# An antibody Fv at a helix-and-loop surface of a DUF427 protein

The target is a small DUF427 domain-containing protein, named for a domain of unknown function. Its binding site combines short helical turns and adjoining loops with side chains from nearby strands. The binder is an antibody Fv, made of a heavy-chain and a light-chain variable domain.

Target sequence: MAKAVWKGATLAESDRYEVVEGNVYFPPEALNQAYFQPSDTHTVCGWKGTASYYPIVVNGEVNRDAAWYYPDPKPAAANIKGYVAFWRGVQVTR

Starting design: VH: QVQLVQSGAEVKKPGASVKVSCKAFGYTFSYYFMHWVRQAPGQGLEWVGWINPQSGVTNYAQKFQGRVTMTRDTSISTAYMELSRLRSDDTAVYYCARYEILRNHLGIWGQGTMVTVSS VL: DIQMTQSPSSVSASVGDRVTIACRASESIGTSLNWYQQRPGKAPQLLIYAASRLKSGVPSRFSGSGSGTDFTLTINSLQPEDFATYYCQQITLSQVTFGGGTKLEIK

Modelled complex:
């Protein structure tokens, strides 16, 4: 069971997840999307593709770019297509 | 199966209010914003607003400010849209639709609720 | 407010034809453009999101393209089930706008 928590809110919880480069990637159905907000922030990884980022909002507090995912990953990262990982103070346990 | 099931058709007189319900099945109701969209007979789709079912925060299209109220009851996985001071041009099918932020779309729609406003 | 203009408003076509439907935004929306299909008497169904991404289960004869203000939905080799009304849509947290629709009718 993997779990992502920030400021007391469970952002994701799942028995199914992937681990890539030490990051836990949660399937989209396991995400509490009510804590996410839209963003235009992107980065490029040479072998994974372009990551999209989302702020997390809990009780009015914003954690900018605290979640990322690859909507169209390169073939070597196909197993994490649409899966979401967290950083920036989000506590991830497995 | 992920599904949204709406309340039945309503006939109202001008000046009345209507409250439409939308019950969610097969997914965690509080995880996804719920949108409301309407369609007058023979017309296109018109956005009414959304509710964040986790927080209860809402956002309404300008046209409906002051006349629409969106609520939810998370214990029964149900969203509500209430439209007051009805007039004949509020006659429409009203849809609920689940928002998915990662793909930025309305992927799951209810079957629609016909609201007829006539004198 | 962002306005979405669809053209044509209707089109007649035969099974097997290729059809294109245009959608124009009044200002740039990047690739945040969705396409919906609505059969008579039914709720809309998502076909394409992010301008060009097919929803799971949508046949590959559907494709979308465009960015900024100009977008296109293409249906290759029309099937009988494709005769419906099609709507483009932009969506943000502050505003959602649909195009006026394009009715695709059998010849």

Residues are numbered sequentially along each chain, not by an antibody convention. All structures here are models, and every effect on binding comes from a calculated interface score rather than an experiment.

In the starting design, heavy-chain CDR-H1 and CDR-H2 lie along target residues L31 to Y35, while CDR-H3 reaches target F36 to P38 and the strand residues Y54, Y69 and V84. The light chain meets target P38 and D72. Each candidate makes one substitution in the current lead, the best design so far, and is compared with it.

## The heavy chain around target Q33 and A34

The first candidate carries heavy-chain I101->Y in CDR-H3. The isoleucine nestles among target Q33, F36, Q37, P38 and Y54, and its backbone hydrogen-bonds to Q33. The result is a large predicted loss, and the starting design remains the lead. The tyrosine cannot be placed reliably in the model, though a plausible inference is that its ring is too large for this space.

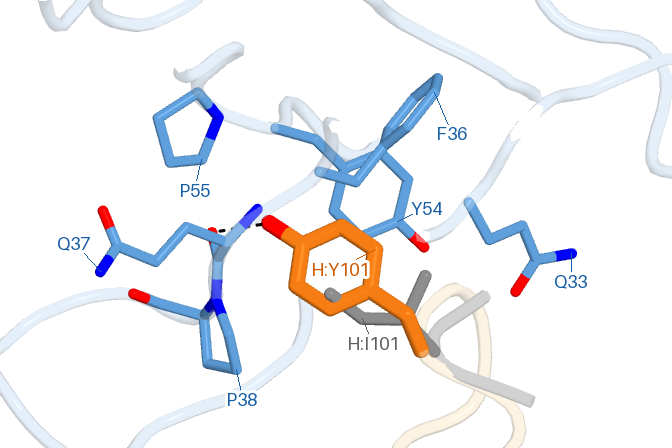
Heavy-chain I101->Y, with the old side chain in gray, the new one in orange, and target Q33, F36, Q37, P38 and Y54 in blue. Throughout, dashed lines are the polar contacts of just the one model drawn; a bond that most other predictions lack is treated as absent in the text.

Next door, heavy-chain E100->L replaces a glutamate that only grazes target Q33. The substitution is predicted to be harmless but brings no benefit, and it is not kept. Leucine grazes the same residue, while heavy-chain L102 loses its packing against target L31. Position 100 seems too peripheral for its charge to matter much.

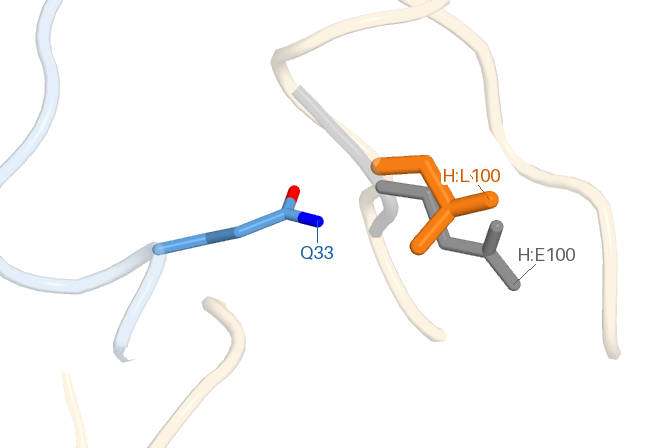
Heavy-chain E100->L beside target Q33.

In CDR-H1, heavy-chain F33->N exchanges a ring resting on target A34 for a small amide. The calculation disfavors it, so phenylalanine stays. Asparagine hardly reaches A34, and heavy-chain Q54 also loses its packing there while gaining a hydrogen bond to target Y35. The alanine's methyl group is probably better covered by a broad nonpolar face.

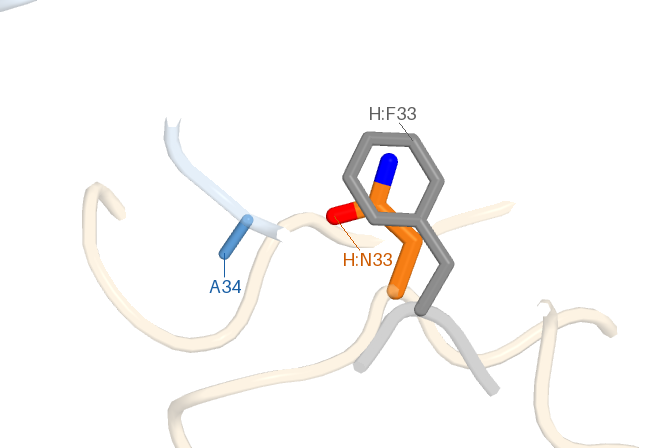
Heavy-chain F33->N beside target A34.

Heavy-chain Y32->Q alters the neighboring tyrosine, which lies against target Q33. This candidate is far inferior by the score and is set aside. The model gives no dependable position for the glutamine. The ring may both cover Q33 and support the shape of CDR-H1, but that reading is tentative.

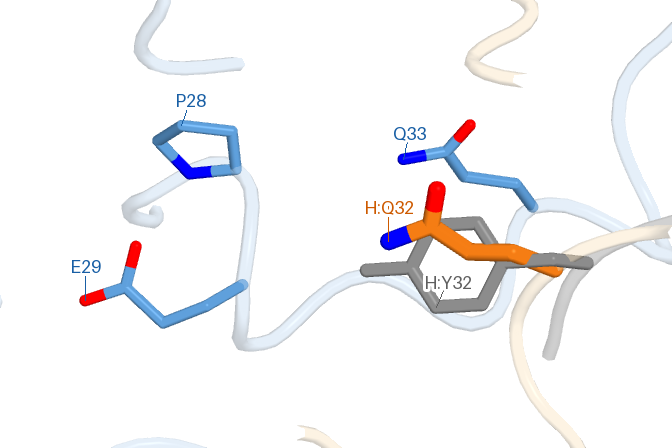
Heavy-chain Y32->Q with target P28, E29 and Q33.

## Target Y35 to P38 and the neighboring strands

Light-chain L93->F changes a CDR-L3 leucine that sits against target P38. Phenylalanine is predicted to be tolerated, with no real advantage, and leucine is retained. The ring extends the packing to target Q37, but this wider contact apparently adds little.

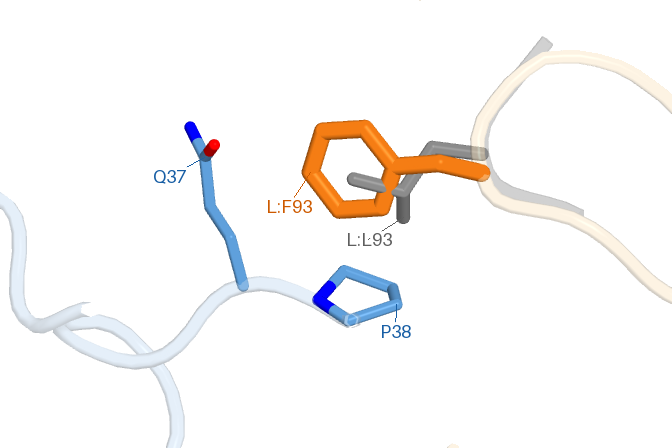
Light-chain L93->F with target Q37 and P38.

In CDR-H2, heavy-chain Q54->W replaces a glutamine lying against target A34 and Y35. The substitution is predicted to be severely damaging and is dropped. Tryptophan keeps both contacts, reaches target N32 and hydrogen-bonds to Y35, so the contacts alone do not explain the result. Accommodating a bulky, rigid ring may cost more than those interactions return.

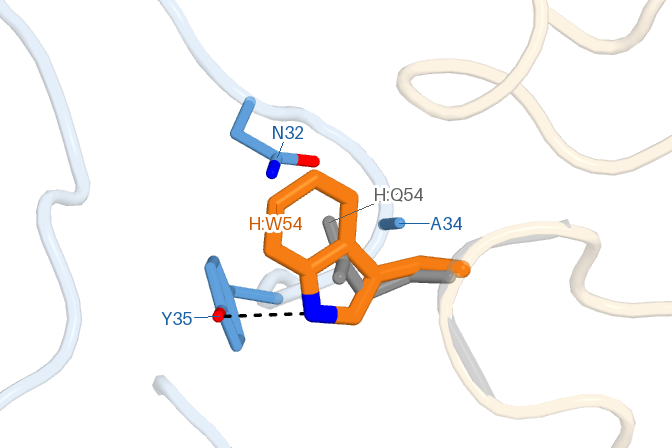
Heavy-chain Q54->W with target N32, A34 and Y35.

Heavy-chain L102->T shortens a CDR-H3 residue that contacts target L31, Y54, Y69 and V84 and hydrogen-bonds through its backbone to both tyrosines. By the score, the candidate is about level with the current lead, which stays in place. Threonine only brushes target P28, L31, Q33, Y54 and Y69, and light-chain R53 comes near the like charge of target K81. These sparser contacts do not account for the neutral outcome.

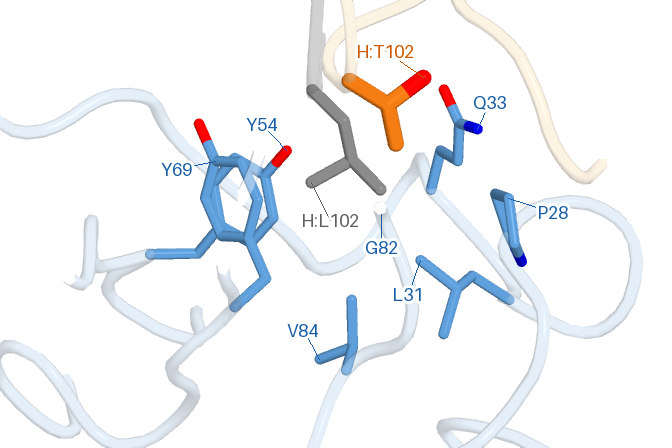
Heavy-chain L102->T among target P28, L31, Q33, Y54, Y69 and V84.

Heavy-chain Q54->Y puts a different aromatic residue where glutamine meets target A34 and Y35. A predicted loss follows, and glutamine is kept. Tyrosine preserves the packing and hydrogen-bonds to target Y35. Since both rings are disfavored, the larger one more strongly, this position appears to suit a slimmer, flexible side chain.

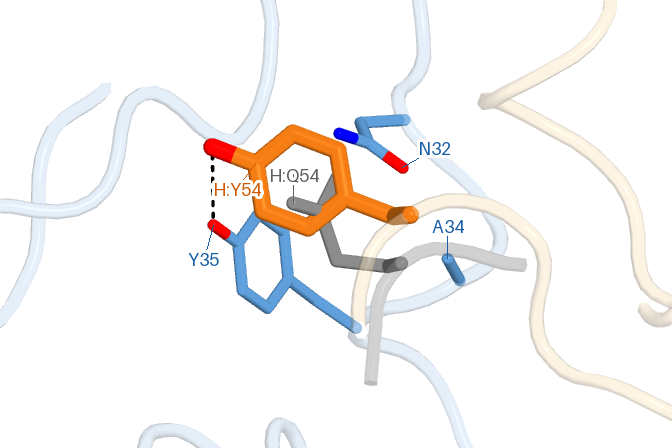
Heavy-chain Q54->Y with target N32, A34 and Y35.

Heavy-chain I101->V takes one carbon from the isoleucine surrounded by target Q33, F36, Q37, P38 and Y54. The calculation favors this candidate, which becomes the current lead. Valine keeps the backbone hydrogen bond to Q33 and, in this model, all the packing except that against target Y54. Elsewhere, heavy-chain Q54 gains a hydrogen bond to target Y35, and heavy-chain N52 loses its bond to the backbone of target A34. Taken with the tyrosine result, this suggests that a compact branched side chain lets CDR-H3 settle more comfortably.

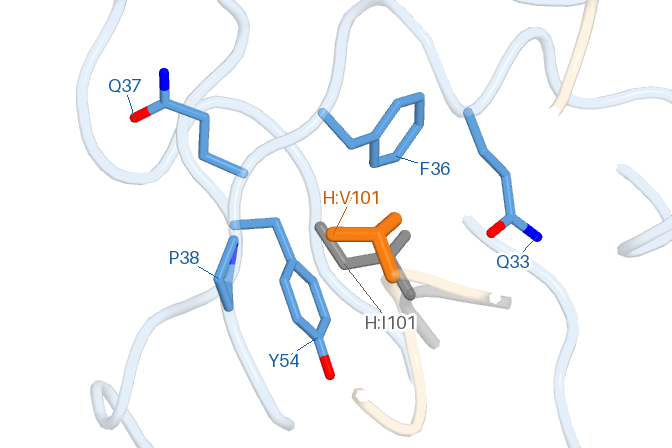
Heavy-chain I101->V among target Q33, F36, Q37, P38 and Y54.

## The target loops near the light chain

In CDR-L2, light-chain R53->K exchanges an arginine that leans on target P71 and forms a salt bridge with target D72. There is no appreciable predicted gain or loss, so arginine remains. Lysine keeps the salt bridge and gives up the proline contact, which suggests that either positive side chain can serve.

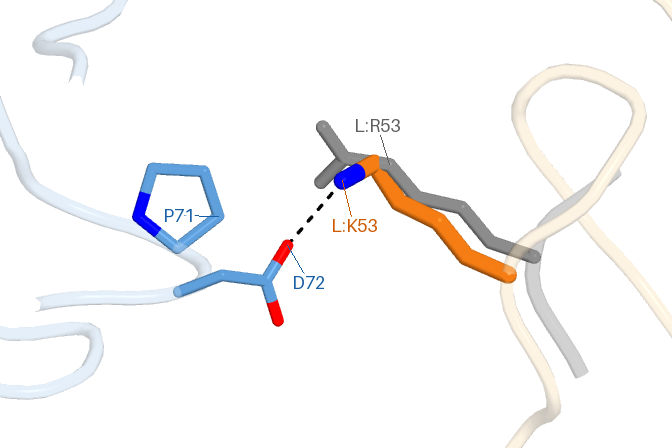
Light-chain R53->K with target P71 and D72.

Heavy-chain Y99->W enlarges a CDR-H3 ring in only glancing contact with target P38. The substitution is predicted to be harmless without being helpful, and it is not carried forward. Tryptophan rests more fully on the proline, and heavy-chain L102 gains packing and a backbone hydrogen bond with target Q33. As at light-chain position 93, more aromatic surface near P38 seems to earn little.

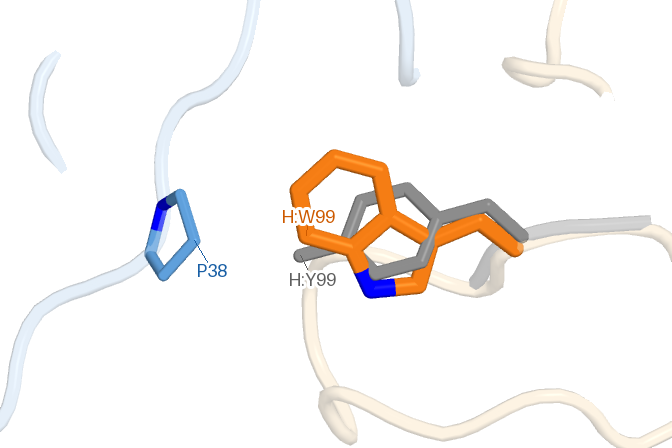
Heavy-chain Y99->W beside target P38.

In CDR-L1, light-chain S32->K replaces a serine that has no consistent contact with the target. The result is a predicted gain, and the lysine joins heavy-chain V101 in the current lead. It forms a salt bridge with target D40, and the hydrogen bond from heavy-chain N52 to the target A34 backbone returns. The likely advantage is that a long, positive side chain pairs with an acidic group beyond serine's reach.

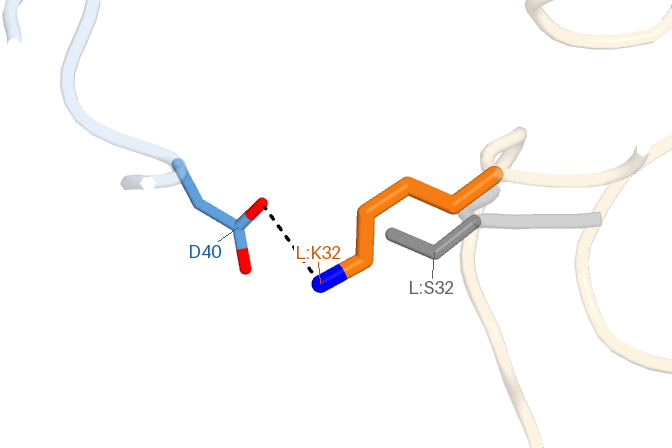
Light-chain S32->K beside target D40.

## CDR-H1 and CDR-H3 along target L31 to F36

Heavy-chain Y31->N changes a CDR-H1 tyrosine that covers target L31 and N32 and makes backbone-to-backbone hydrogen bonds with target Q33 and A34. The calculation shows no clear preference, and the lead keeps tyrosine. Asparagine preserves those backbone bonds and the N32 packing, and it hydrogen-bonds to N32 and the L31 backbone. Meanwhile, heavy-chain Q54 loses a hydrogen bond to target N32. Polar contacts appear to make up for the missing ring.

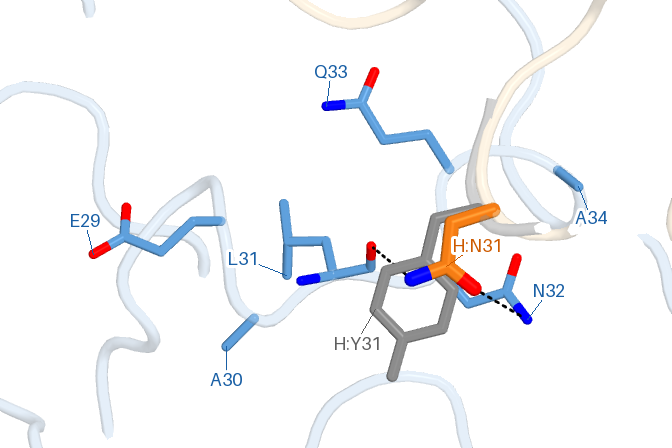
Heavy-chain Y31->N with target L31, N32, Q33 and A34.

Heavy-chain S30->I places a branched hydrophobic group where serine skims target N32 and A34. This is predicted to be harmful and is not adopted. Isoleucine makes the same faint contacts, while heavy-chain N52 loses its bond to the target A34 backbone. The cost may come from disturbing the adjacent loops or from leaving nonpolar surface exposed.

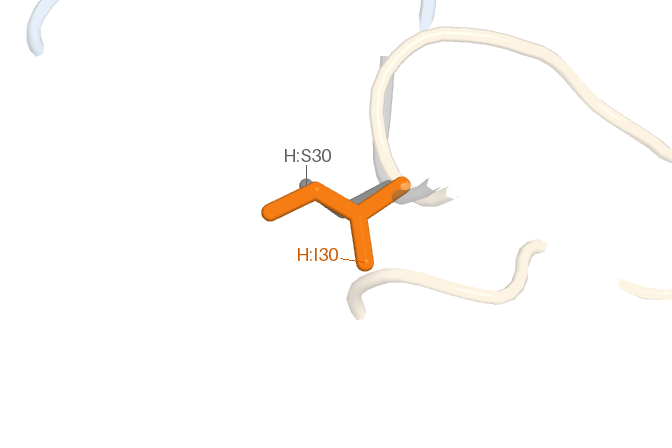
Heavy-chain S30->I, with no target residue near enough to be drawn.

Heavy-chain L102->I moves the branch point of a leucine that, in the current lead, contacts target L31, F36, Y54, Y69 and V84, with backbone hydrogen bonds to both tyrosines. The candidate is inferior by the score, so leucine stays. Isoleucine retains most of these interactions and adds packing and a backbone bond with target Q33. However, it no longer reaches V84, and the bond between heavy-chain N52 and target A34 is lost. Its shape may fit less well, although branching alone cannot be the cause, because the similarly branched threonine is tolerated in the starting design.

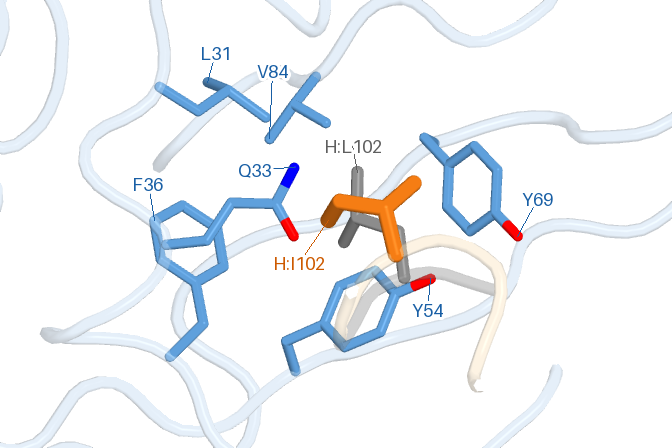
Heavy-chain L102->I among target L31, Q33, F36, Y54, Y69 and V84.

Heavy-chain L102->M offers an unbranched side chain to the same hydrophobic patch. It is disfavored by the calculation, leaving the lead unchanged. Methionine keeps the backbone bonds and the packing with target L31 and Y54, but loses that with F36, Y69 and V84. Heavy-chain V101 trades packing on target Y54 for Q33, and the heavy-chain N52 bond again disappears. Lost packing is an incomplete explanation, given the threonine result. Perhaps a large side chain of a different shape shifts the loop where a small one does not, though threonine is judged against a different lead.

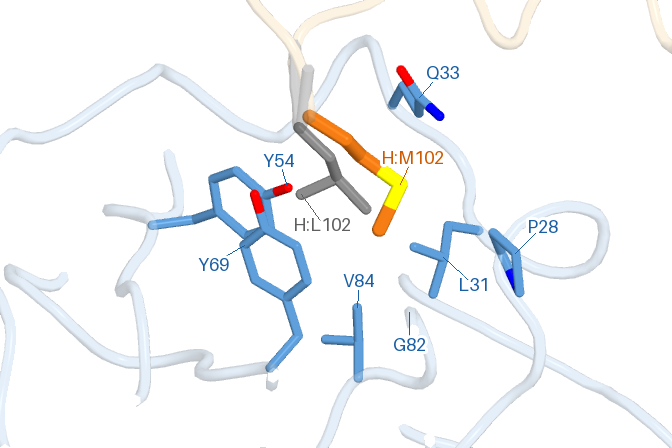
Heavy-chain L102->M among target L31, Q33, Y54, Y69 and V84.

Heavy-chain F33->Y adds a hydroxyl to the ring resting on target A34. The substitution is predicted to be advantageous and is carried forward. Tyrosine keeps the alanine contact and hydrogen-bonds to the backbone of target F36. It probably benefits from retaining the ring that asparagine lacks while bringing a polar group within reach of the target's main chain.

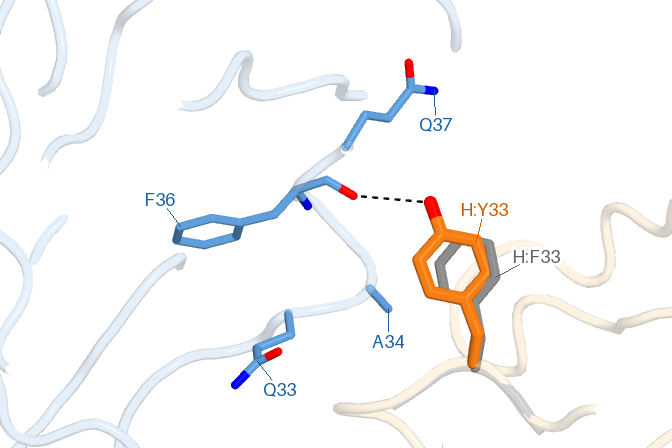
Heavy-chain F33->Y with target Q33, A34, F36 and Q37.

## The interface as a whole

The best design overall combines heavy-chain I101->V and F33->Y with light-chain S32->K. It is far superior to the starting design by the score, and its interface is modelled with confidence.

Final design: VH: QVQLVQSGAEVKKPGASVKVSCKAFGYTFSYYYMHWVRQAPGQGLEWVGWINPQSGVTNYAQKFQGRVTMTRDTSISTAYMELSRLRSDDTAVYYCARYEVLRNHLGIWGQGTMVTVSS VL: DIQMTQSPSSVSASVGDRVTIACRASESIGTKLNWYQQRPGKAPQLLIYAASRLKSGVPSRFSGSGSGTDFTLTINSLQPEDFATYYCQQITLSQVTFGGGTKLEIK

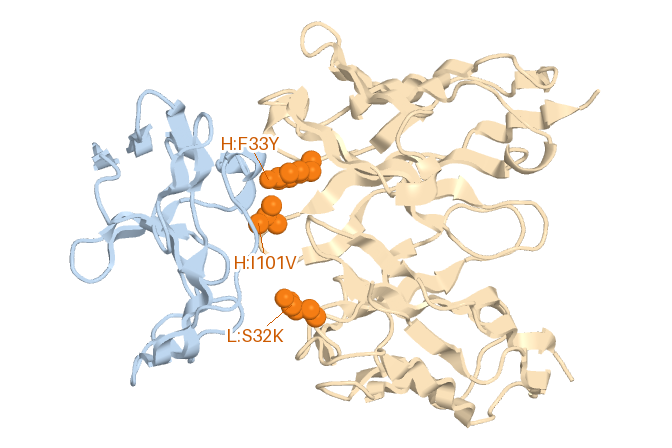
The whole final complex, with the target in pale blue, the binder in pale orange and the side chains that differ from the start as orange spheres.

The predictions favor an interface carried mainly by heavy-chain positions 31 to 33, 101 and 102, which combine packing with hydrogen bonds involving the backbone. In CDR-H1, they favor tyrosine at 32 against target Q33, and tyrosine at 33 to cover target A34 and bond to the F36 backbone. Position 31 accepts tyrosine or asparagine, both of which preserve its backbone pairing. In CDR-H3, compact valine is preferred at 101. Leucine suits 102, against target Y54, Y69 and V84, although threonine is tolerated in the starting design.

On the light chain, the calculation favors lysine at 32 opposite target D40 and accepts arginine or lysine at 53. Larger rings near target P38 bring no predicted benefit.

The choices predicted to be harmful all lie in the heavy chain: bulky aromatics at 54 or 101, amides in place of the rings at 32 and 33, isoleucine at 30, and isoleucine or methionine at 102. At this site, the predictions reward well-fitted side chains and well-placed polar partners more than added bulk.